# Fitting a helical minibinder to a cytidine deaminase

Our starting design is a 94-residue minibinder that lays its second helix across a loop-rich patch of a cytidine deaminase from Bacteroidales.

Target: MKNIKIEIGIKLCDFTELPKEEQELLTEAIRATDNSYANYSKFYVGAALRLNNGKIMIGANQENAAFPSGLCAERTAIFAAQANYPDQPIRTLAVAAKNSDGLLKQPVTPCGACRQVILEIEDRYKSPIRILLYGTEGVYCIDSVKDLLPLSFIDENMR

Starting binder: GNELQRRIQQVRDEIDRAQIMLQLDQHAFAHITRVLAEIERRLAQTSSRSEREELREERATKQMLRYKAYNEIVSLKPRIAALQAELARLLAQQ

Predicted complex (target, then binder):
């Protein structure tokens, strides 16, 4: 068995350090948390993405009593973008979350299913998606979902 | 032949693993829900500003973990159904 080392590129940025168009996108993700239906988790997630043509699409988690009928914020935005602009790669994806007390201090990261959907889009369009994860104490800035999937590189013979 | 039998066993193993993960996520969801109910009771009782802030932080963390368990359940149920359909197709080829 051989050890491997994986370097992950995640930056913690102040909101005001980001380009204005990224600040705008994060603001749209924050606003989208109001469109969330989260009866089962009480955790309200909003997403906003920008396409290569500059258009913004939003999403918010939509929970269901039949859990498999629910959909996360990232996937509601991504699937709407694919349905409406199938020719357009996604340039940037922003995510924000709140509870009854307000926006979270630290960013929430996408769930495993959402990471796989984002990876598929990166592969389909041959274009990385910049990911911005909002927290009131800072924004995680990630150049590609591959930095959230380091275990996908592990050879099973190396375990 | 041998390749079909290997694929059948791979799909069976994937179903078994996914079903175990589903049970763990369902347990986590239920457990965290009970923990959140206790946090809510303690929030209603405390007059301490520092305890209230700590409980609100813990509530946010547990709600996030419950949200993650929710989304794992969302994805695992249809994945298991798809694997079961694939297994049925493979068994029909024997």
């Amino acid at each position: 068995m051989k050890n491997i080392k994986i370097e992950i590129g995640i930056k913690l940025c102040d909101f005001t350090e980001l380009p204005k168009e990224e600040q705008e996108l994060l603001t749209e993700a924050i606003r989208a948390t109001d469109n969330s239906y989260a009866n089962y988790s009480k955790f309200y997630v909003g997403a906003a993405l920008r396409l290569n043509n500059g258009k913004i699409m939003i999403g918010a988690n939509q929970e269901n009593a039949a859990f498999p009928s629910g959909l996360c914020a990232e996937r509601t935005a991504i699937f709407a973008a694919q349905a409406n602009y199938p020719d357009q790669p996604i340039r940037t994806l922003a995510v924000a979350a709140k509870n009854s007390d307000g926006l979270l201090k630290q960013p929430v990261t996408p769930c495993g299913a959402c990471r796989q959907v984002i990876l598929e889009i990166e592969d389909r369009y041959k274009s990385p998606i910049r990911i911005l994860l909002y927290g009131t104490e800072g924004v995680y800035c990630i150049d590609s979902v591959k930095d959230l999937l380091p275990l996908s590189f592990i050879d099973e013979n190396m375990r | 032949g041998n390749e079909l039998q290997r694929r059948i066993q791979q799909v069976r193993d994937e179903i078994d693993r996914a079903q175990i993960m589903l049970q763990l996520d369902q347990h986590a969801f239920a457990h965290i829900t009970r923990v959140l109910a206790e946090i809510e009771r303690r929030l209603a009782q405390t007059s301490s500003r520092s305890e209230r802030e700590e409980l609100r932080e813990e509530r946010a963390t547990k709600q996030m973990l419950r949200y993650k368990a929710y989304n794992e359940i969302v994805s695992l149920k249809p994945r298991i159904a798809a694997l079961q359909a694939e297994l049925a197709r493979l068994l029909a080829q024997q």

One end of the helix's binding face forms salt bridges with the target's D101 and K105. The middle rests against the target's Y40, S41 and F43, and the far end covers its F67 and P68, with help from F29 on the binder's first helix. Every complex here is a model, and every binding outcome is a prediction drawn from those models.

## The two ends of the binding face

The first design makes the swap V74->F, at a valine resting on the target's F67 and P68. Against the starting design, predicted binding gives a large advantage to the original. The ring reaches further, to the target's G70, L71 and R75, but is probably too bulky for this spot.

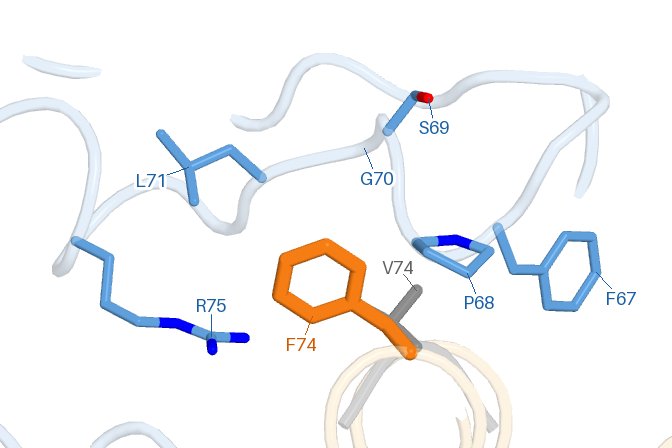
V74->F beside the target's F67, P68, G70, L71 and R75, with the old side chain gray, the new one orange and target residues blue. Here and below, any dashes link polar atoms that lie close in one sampled model; the text counts only contacts that most of the models share.

Next come R56->F, R59->Q and Q63->R. Both arginines pair with the target's D101, and Q63 hydrogen-bonds to its N99. In silico, affinity falls far below that of the start. The model cannot place this binder reliably, and losing the charge pairing at D101 is one plausible cause.

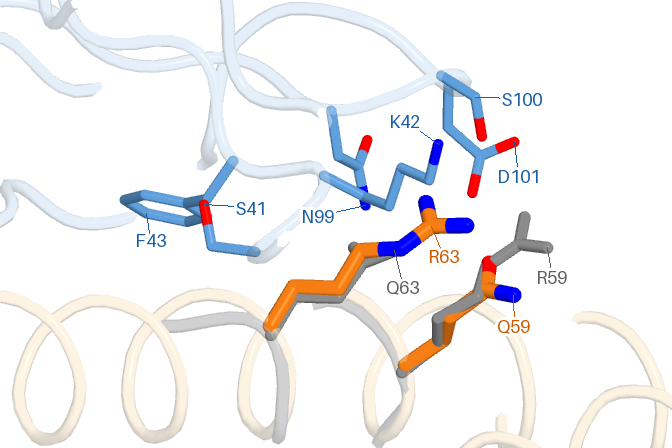
Q63->R and R59->Q, overlaid on the earlier pose, near the target's F43, N99 and D101.

V74->T and K77->Y change two residues that lie against the target's P68, with V74 also touching its F67. The pair is expected to strengthen the complex, and becomes the best design so far. Threonine keeps the valine's contacts, adds the target's G70 and hydrogen-bonds to its R75, while tyrosine stays on P68. A valine-sized residue with a hydroxyl seems well suited here, though either swap could be responsible.

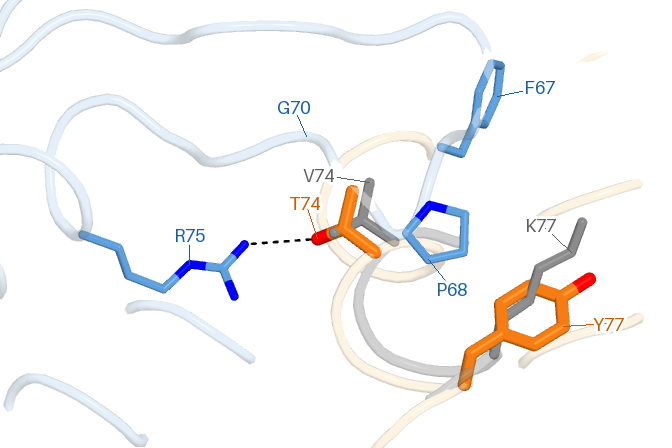
V74->T and K77->Y with the target's F67, P68, G70 and R75.

On that background, F29->L alters a contact with the target's Y40 and F67, and N71->F one with its C72 and C111. The predicted advantage goes to the best design so far. Leucine no longer reaches Y40. The new ring lodges by the target's N61, E63 and L71, and may crowd the binder's T74, which loses its hydrogen bond.

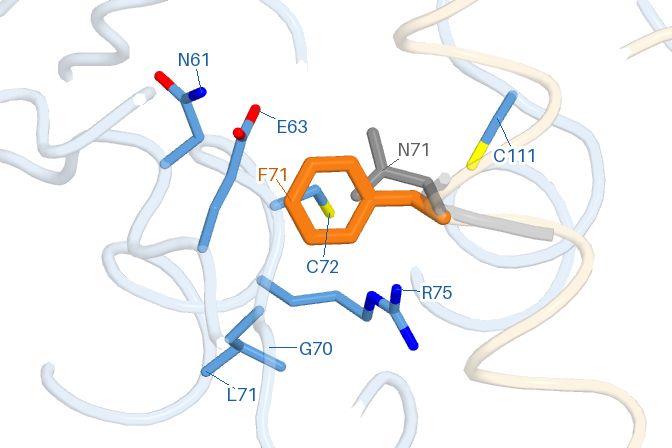
N71->F among the target's N61, E63, L71, C72 and C111.

## The middle of the helix and its neighbors

A60->Y, M64->Y and R66->N arrive together. A60 only grazes the target's F43, N99 and L104, M64 sits on its F43 and V108, and R66 hydrogen-bonds to the backbone of its Y40 and S41. Computed affinity declines. Both tyrosines find packing at F43, but asparagine looks too short to make the arginine's bonds, which may explain the drop.

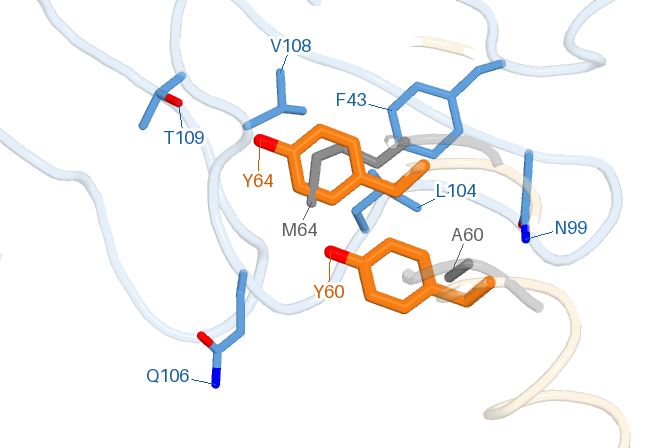
A60->Y and M64->Y near the target's F43, L104 and V108.

T74->I and Y77->E revisit the threonine bonded to the target's R75 and the tyrosine on its P68. These swaps are expected to weaken the complex. Isoleucine touches the target's L71 but cannot hydrogen-bond through its side chain, and glutamate probably makes a poorer cover for proline than a ring does.

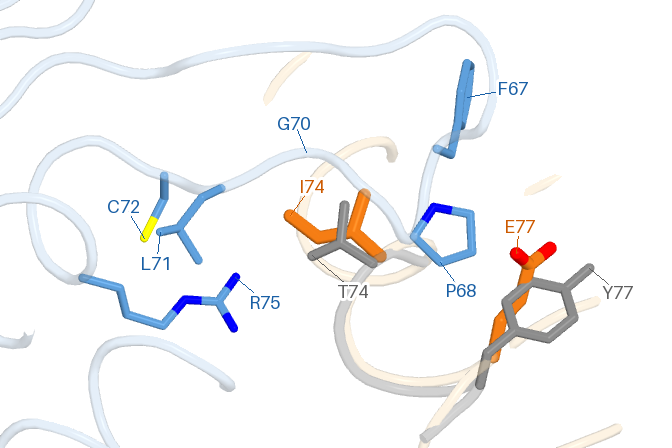
T74->I and Y77->E by the target's F67, P68, L71 and R75.

Y67->F removes just the hydroxyl from a binder tyrosine nestled among the target's S41, F43, V45 and N61. In the predicted comparison, the best design so far wins. The ring stays put but loses N61, and the binder's K68 lets go of the target's T109. The hydroxyl may help seat the ring in this partly polar pocket.

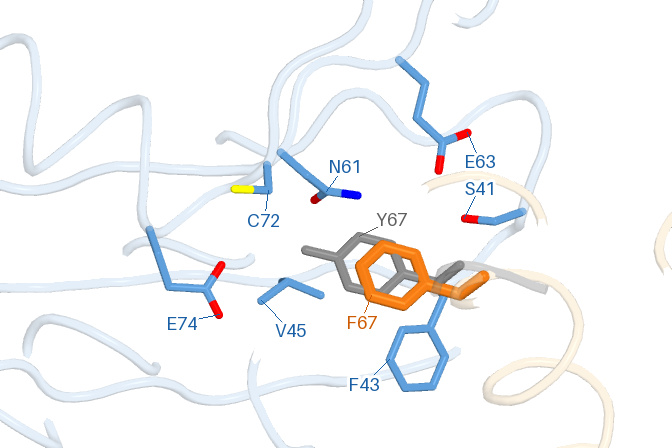
Y67->F with the target's S41, F43, V45 and N61.

Q63->T shortens a residue that leans on the target's F43 and hydrogen-bonds to its N99. Modeled affinity drops. Threonine keeps F43 but loses N99, and the binder's R56 parts from the target's D101. Glutamine's reach probably helps hold this loop.

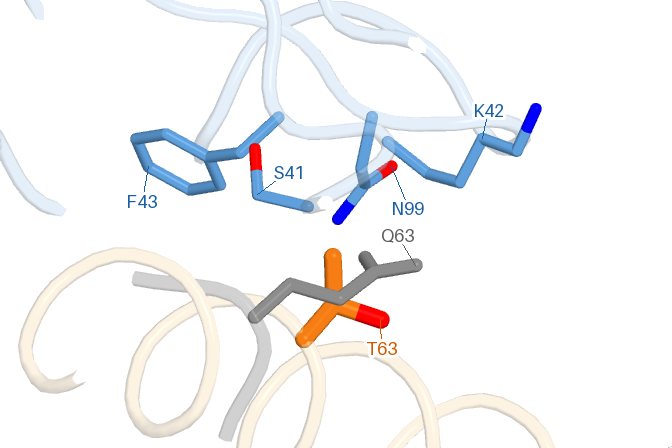
Q63->T near the target's F43 and N99.

The next design combines E57->Q, R59->S and T74->L. The old residues form salt bridges with the target's K105 and D101 and a hydrogen bond with its R75, respectively. The set is expected to weaken the complex severely. No dependable binding mode emerges, perhaps because polar anchors disappear at both ends at once.

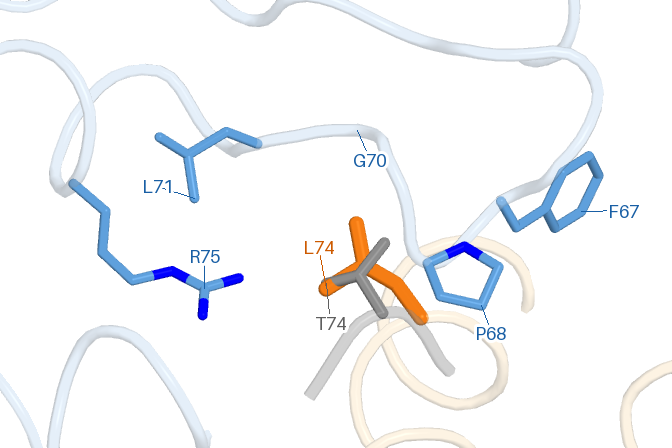
T74->L with the target's F67, P68, G70, L71 and R75.

A60->S changes the alanine that skims the target's F43, while Y70->S replaces a ring that contacts its Y40, E63, F67 and G70 and bonds to its N64 backbone. Predicted binding favors the best design so far. S60 remains as distant as alanine, and S70 keeps only F67, so lost packing at position 70 is the likelier cause.

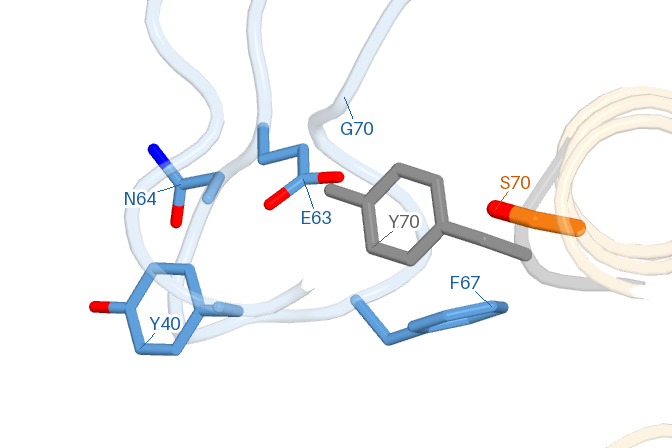
Y70->S among the target's Y40, E63, N64, F67 and G70.

## Around the target's F67 and T109 to A113

N2->Q, F29->P and S75->D follow. N2 has no lasting target contact, F29 lies on the target's Y40 and F67, and S75 just brushes its A113. In silico, affinity declines. Aspartate settles against A113, but proline gives up the aromatic contacts and may also distort the first helix.

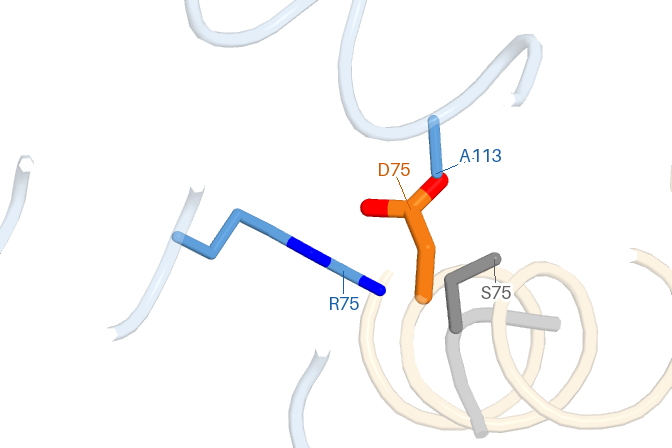
S75->D beside the target's R75 and A113.

K68->L replaces a lysine that hydrogen-bonds to the target's T109, touches its C111 and sits near its positively charged R115. This swap is expected to leave the complex about as strong, and it is not kept. Leucine retains only C111. Relief from charge repulsion may offset the lost bonds.

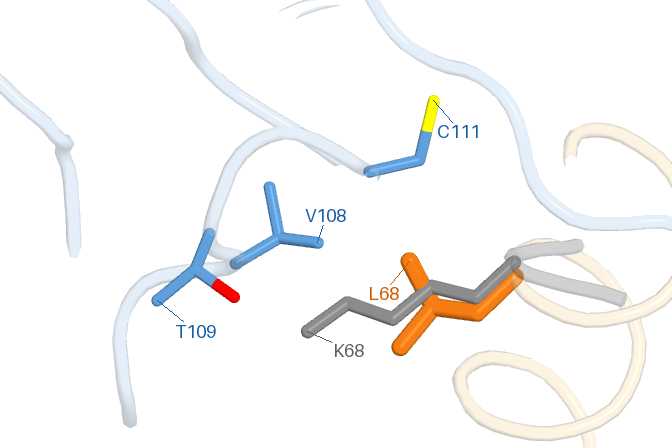
K68->L with the target's V108, T109 and C111.

R66->Y, N71->P and E72->F are tried together. R66 bonds to the target's backbone at Y40 and S41, E72 does so at G112 and A113, and N71 touches its C72 and C111. The predicted advantage lies with the best design so far. The binder shifts, those backbone bonds vanish, and F72 meets the target's E156 and R159. A proline in mid-helix could contribute to the movement.

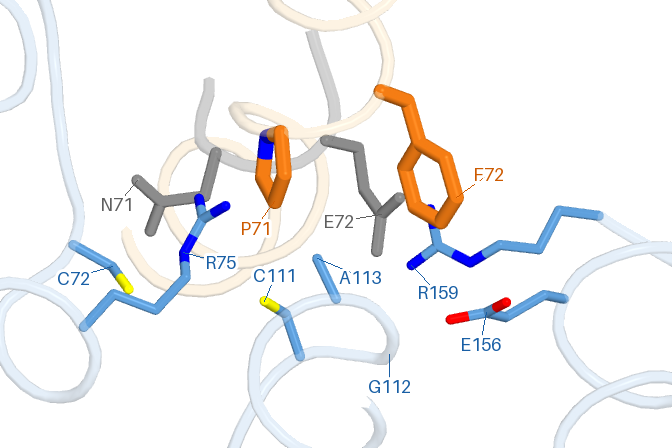
N71->P and E72->F near the target's C111, G112, A113, E156 and R159.

Y67->L and E72->G replace the ring beside the target's F43 and V45 and the glutamate bonded to its G112 and A113. Computed affinity falls sharply. The model finds no trustworthy placement. Leucine may underfill the pocket, while glycine removes the bonding side chain and tends to loosen helices.

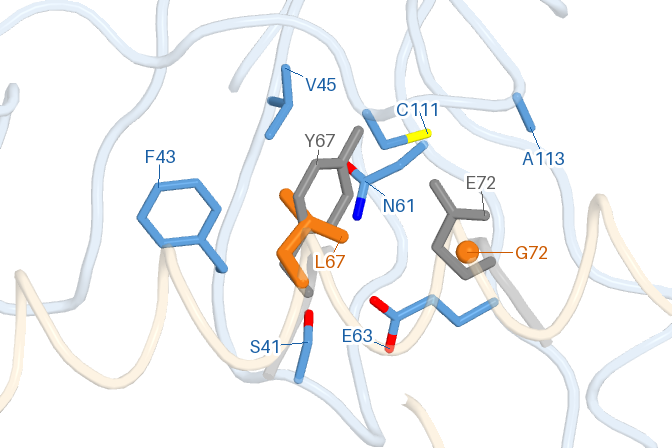
Y67->L and E72->G, overlaid on the earlier pose, near the target's F43, V45, N61 and A113.

## The target's F43, L104 and E63

R56->Y, A60->K and R66->L change the arginine paired with the target's D101, the alanine just short of its L104, and the arginine bonded to its Y40 and S41. The combination is expected to weaken the complex. Lysine reaches the target's N99 and L104 and bonds to its L103 backbone, but that apparently cannot make up for losing both arginines' polar contacts.

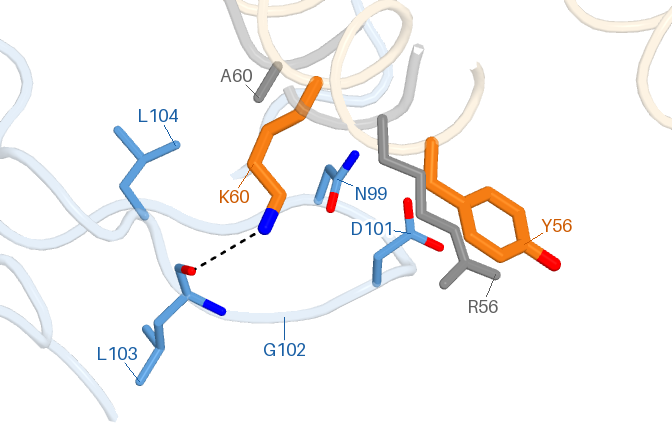
A60->K and R56->Y along the target's N99, D101, L103 and L104.

A60->M changes only that alanine, with its faint contact to the target's F43, N99 and L104. Predicted binding favors the variant, which becomes the best design so far. Methionine packs against all of them, so a flexible, greasy chain likely fills space that alanine left empty. The earlier tyrosine and lysine also reached in, but their accompanying swaps may have masked any benefit.

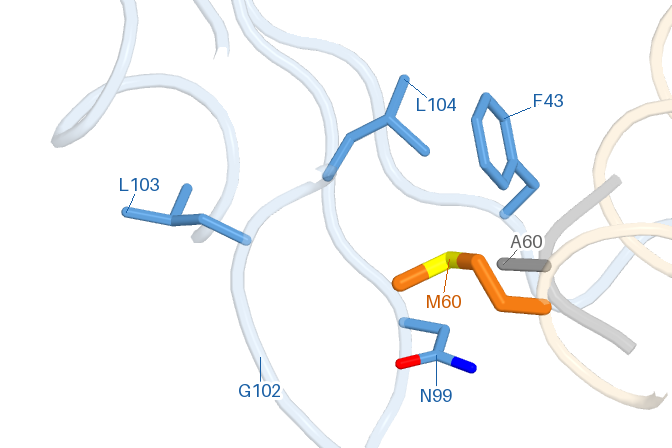
A60->M with the target's F43, N99 and L104.

Building on that, we have E14->Q, Y70->L and S75->N. E14 makes no consistent target contact, Y70 spreads over the target's Y40, E63, F67 and G70, and S75 hardly meets its A113. In silico, affinity improves, and all three swaps are kept. Asparagine packs against A113 and hydrogen-bonds to the target's R75. Leucine holds the target's E63 and F67, more than serine did, and the binder's T74 gains a bond to the F67 backbone. These contacts could explain the gain, though no swap is isolated.

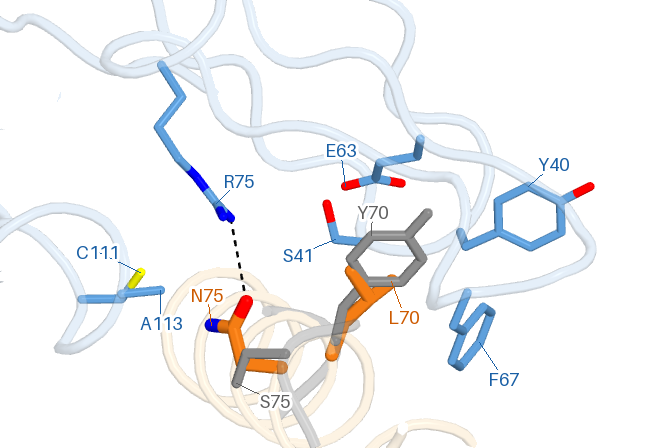
Y70->L and S75->N with the target's Y40, E63, F67, R75 and A113.

## What the target wants

That last design is the best overall, carrying E14->Q, A60->M, Y70->L, V74->T, S75->N and K77->Y. It is predicted to bind far better than the start, with a confidently modeled interface.

Final binder: GNELQRRIQQVRDQIDRAQIMLQLDQHAFAHITRVLAEIERRLAQTSSRSEREELREERMTKQMLRYKALNEITNLYPRIAALQAELARLLAQQ

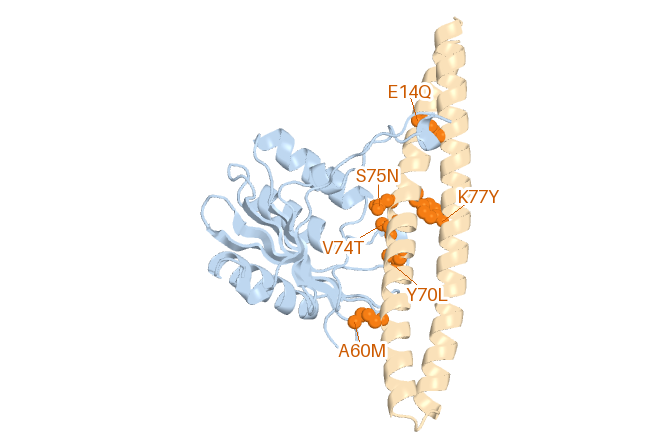
The final complex, with the target pale blue, the binder pale orange and the changed side chains as orange spheres.

The predictions favor a nonpolar center held by polar anchors. On the binder, that means methionines at 60 and 64 against the target's F43, and tyrosine at 67 beside its V45. Around them, R56 and R59 pair with the target's D101, E57 with its K105, and Q63 with its N99, while R66 reaches the backbone of its Y40 and S41.

Over the target's F67 and P68, the models favor F29, a substantial side chain such as leucine at 70, threonine at 74 and tyrosine at 77, with N75 bonding to the target's R75. Position 68 accepts lysine or leucine.

The clearest things to avoid are a bulky ring at 74, shortening Q63 and removing the hydroxyl of Y67, since each lowers predicted binding on its own. Designs that strip the salt bridges or put proline or glycine into the helices also fare worse, although that evidence comes from combined swaps.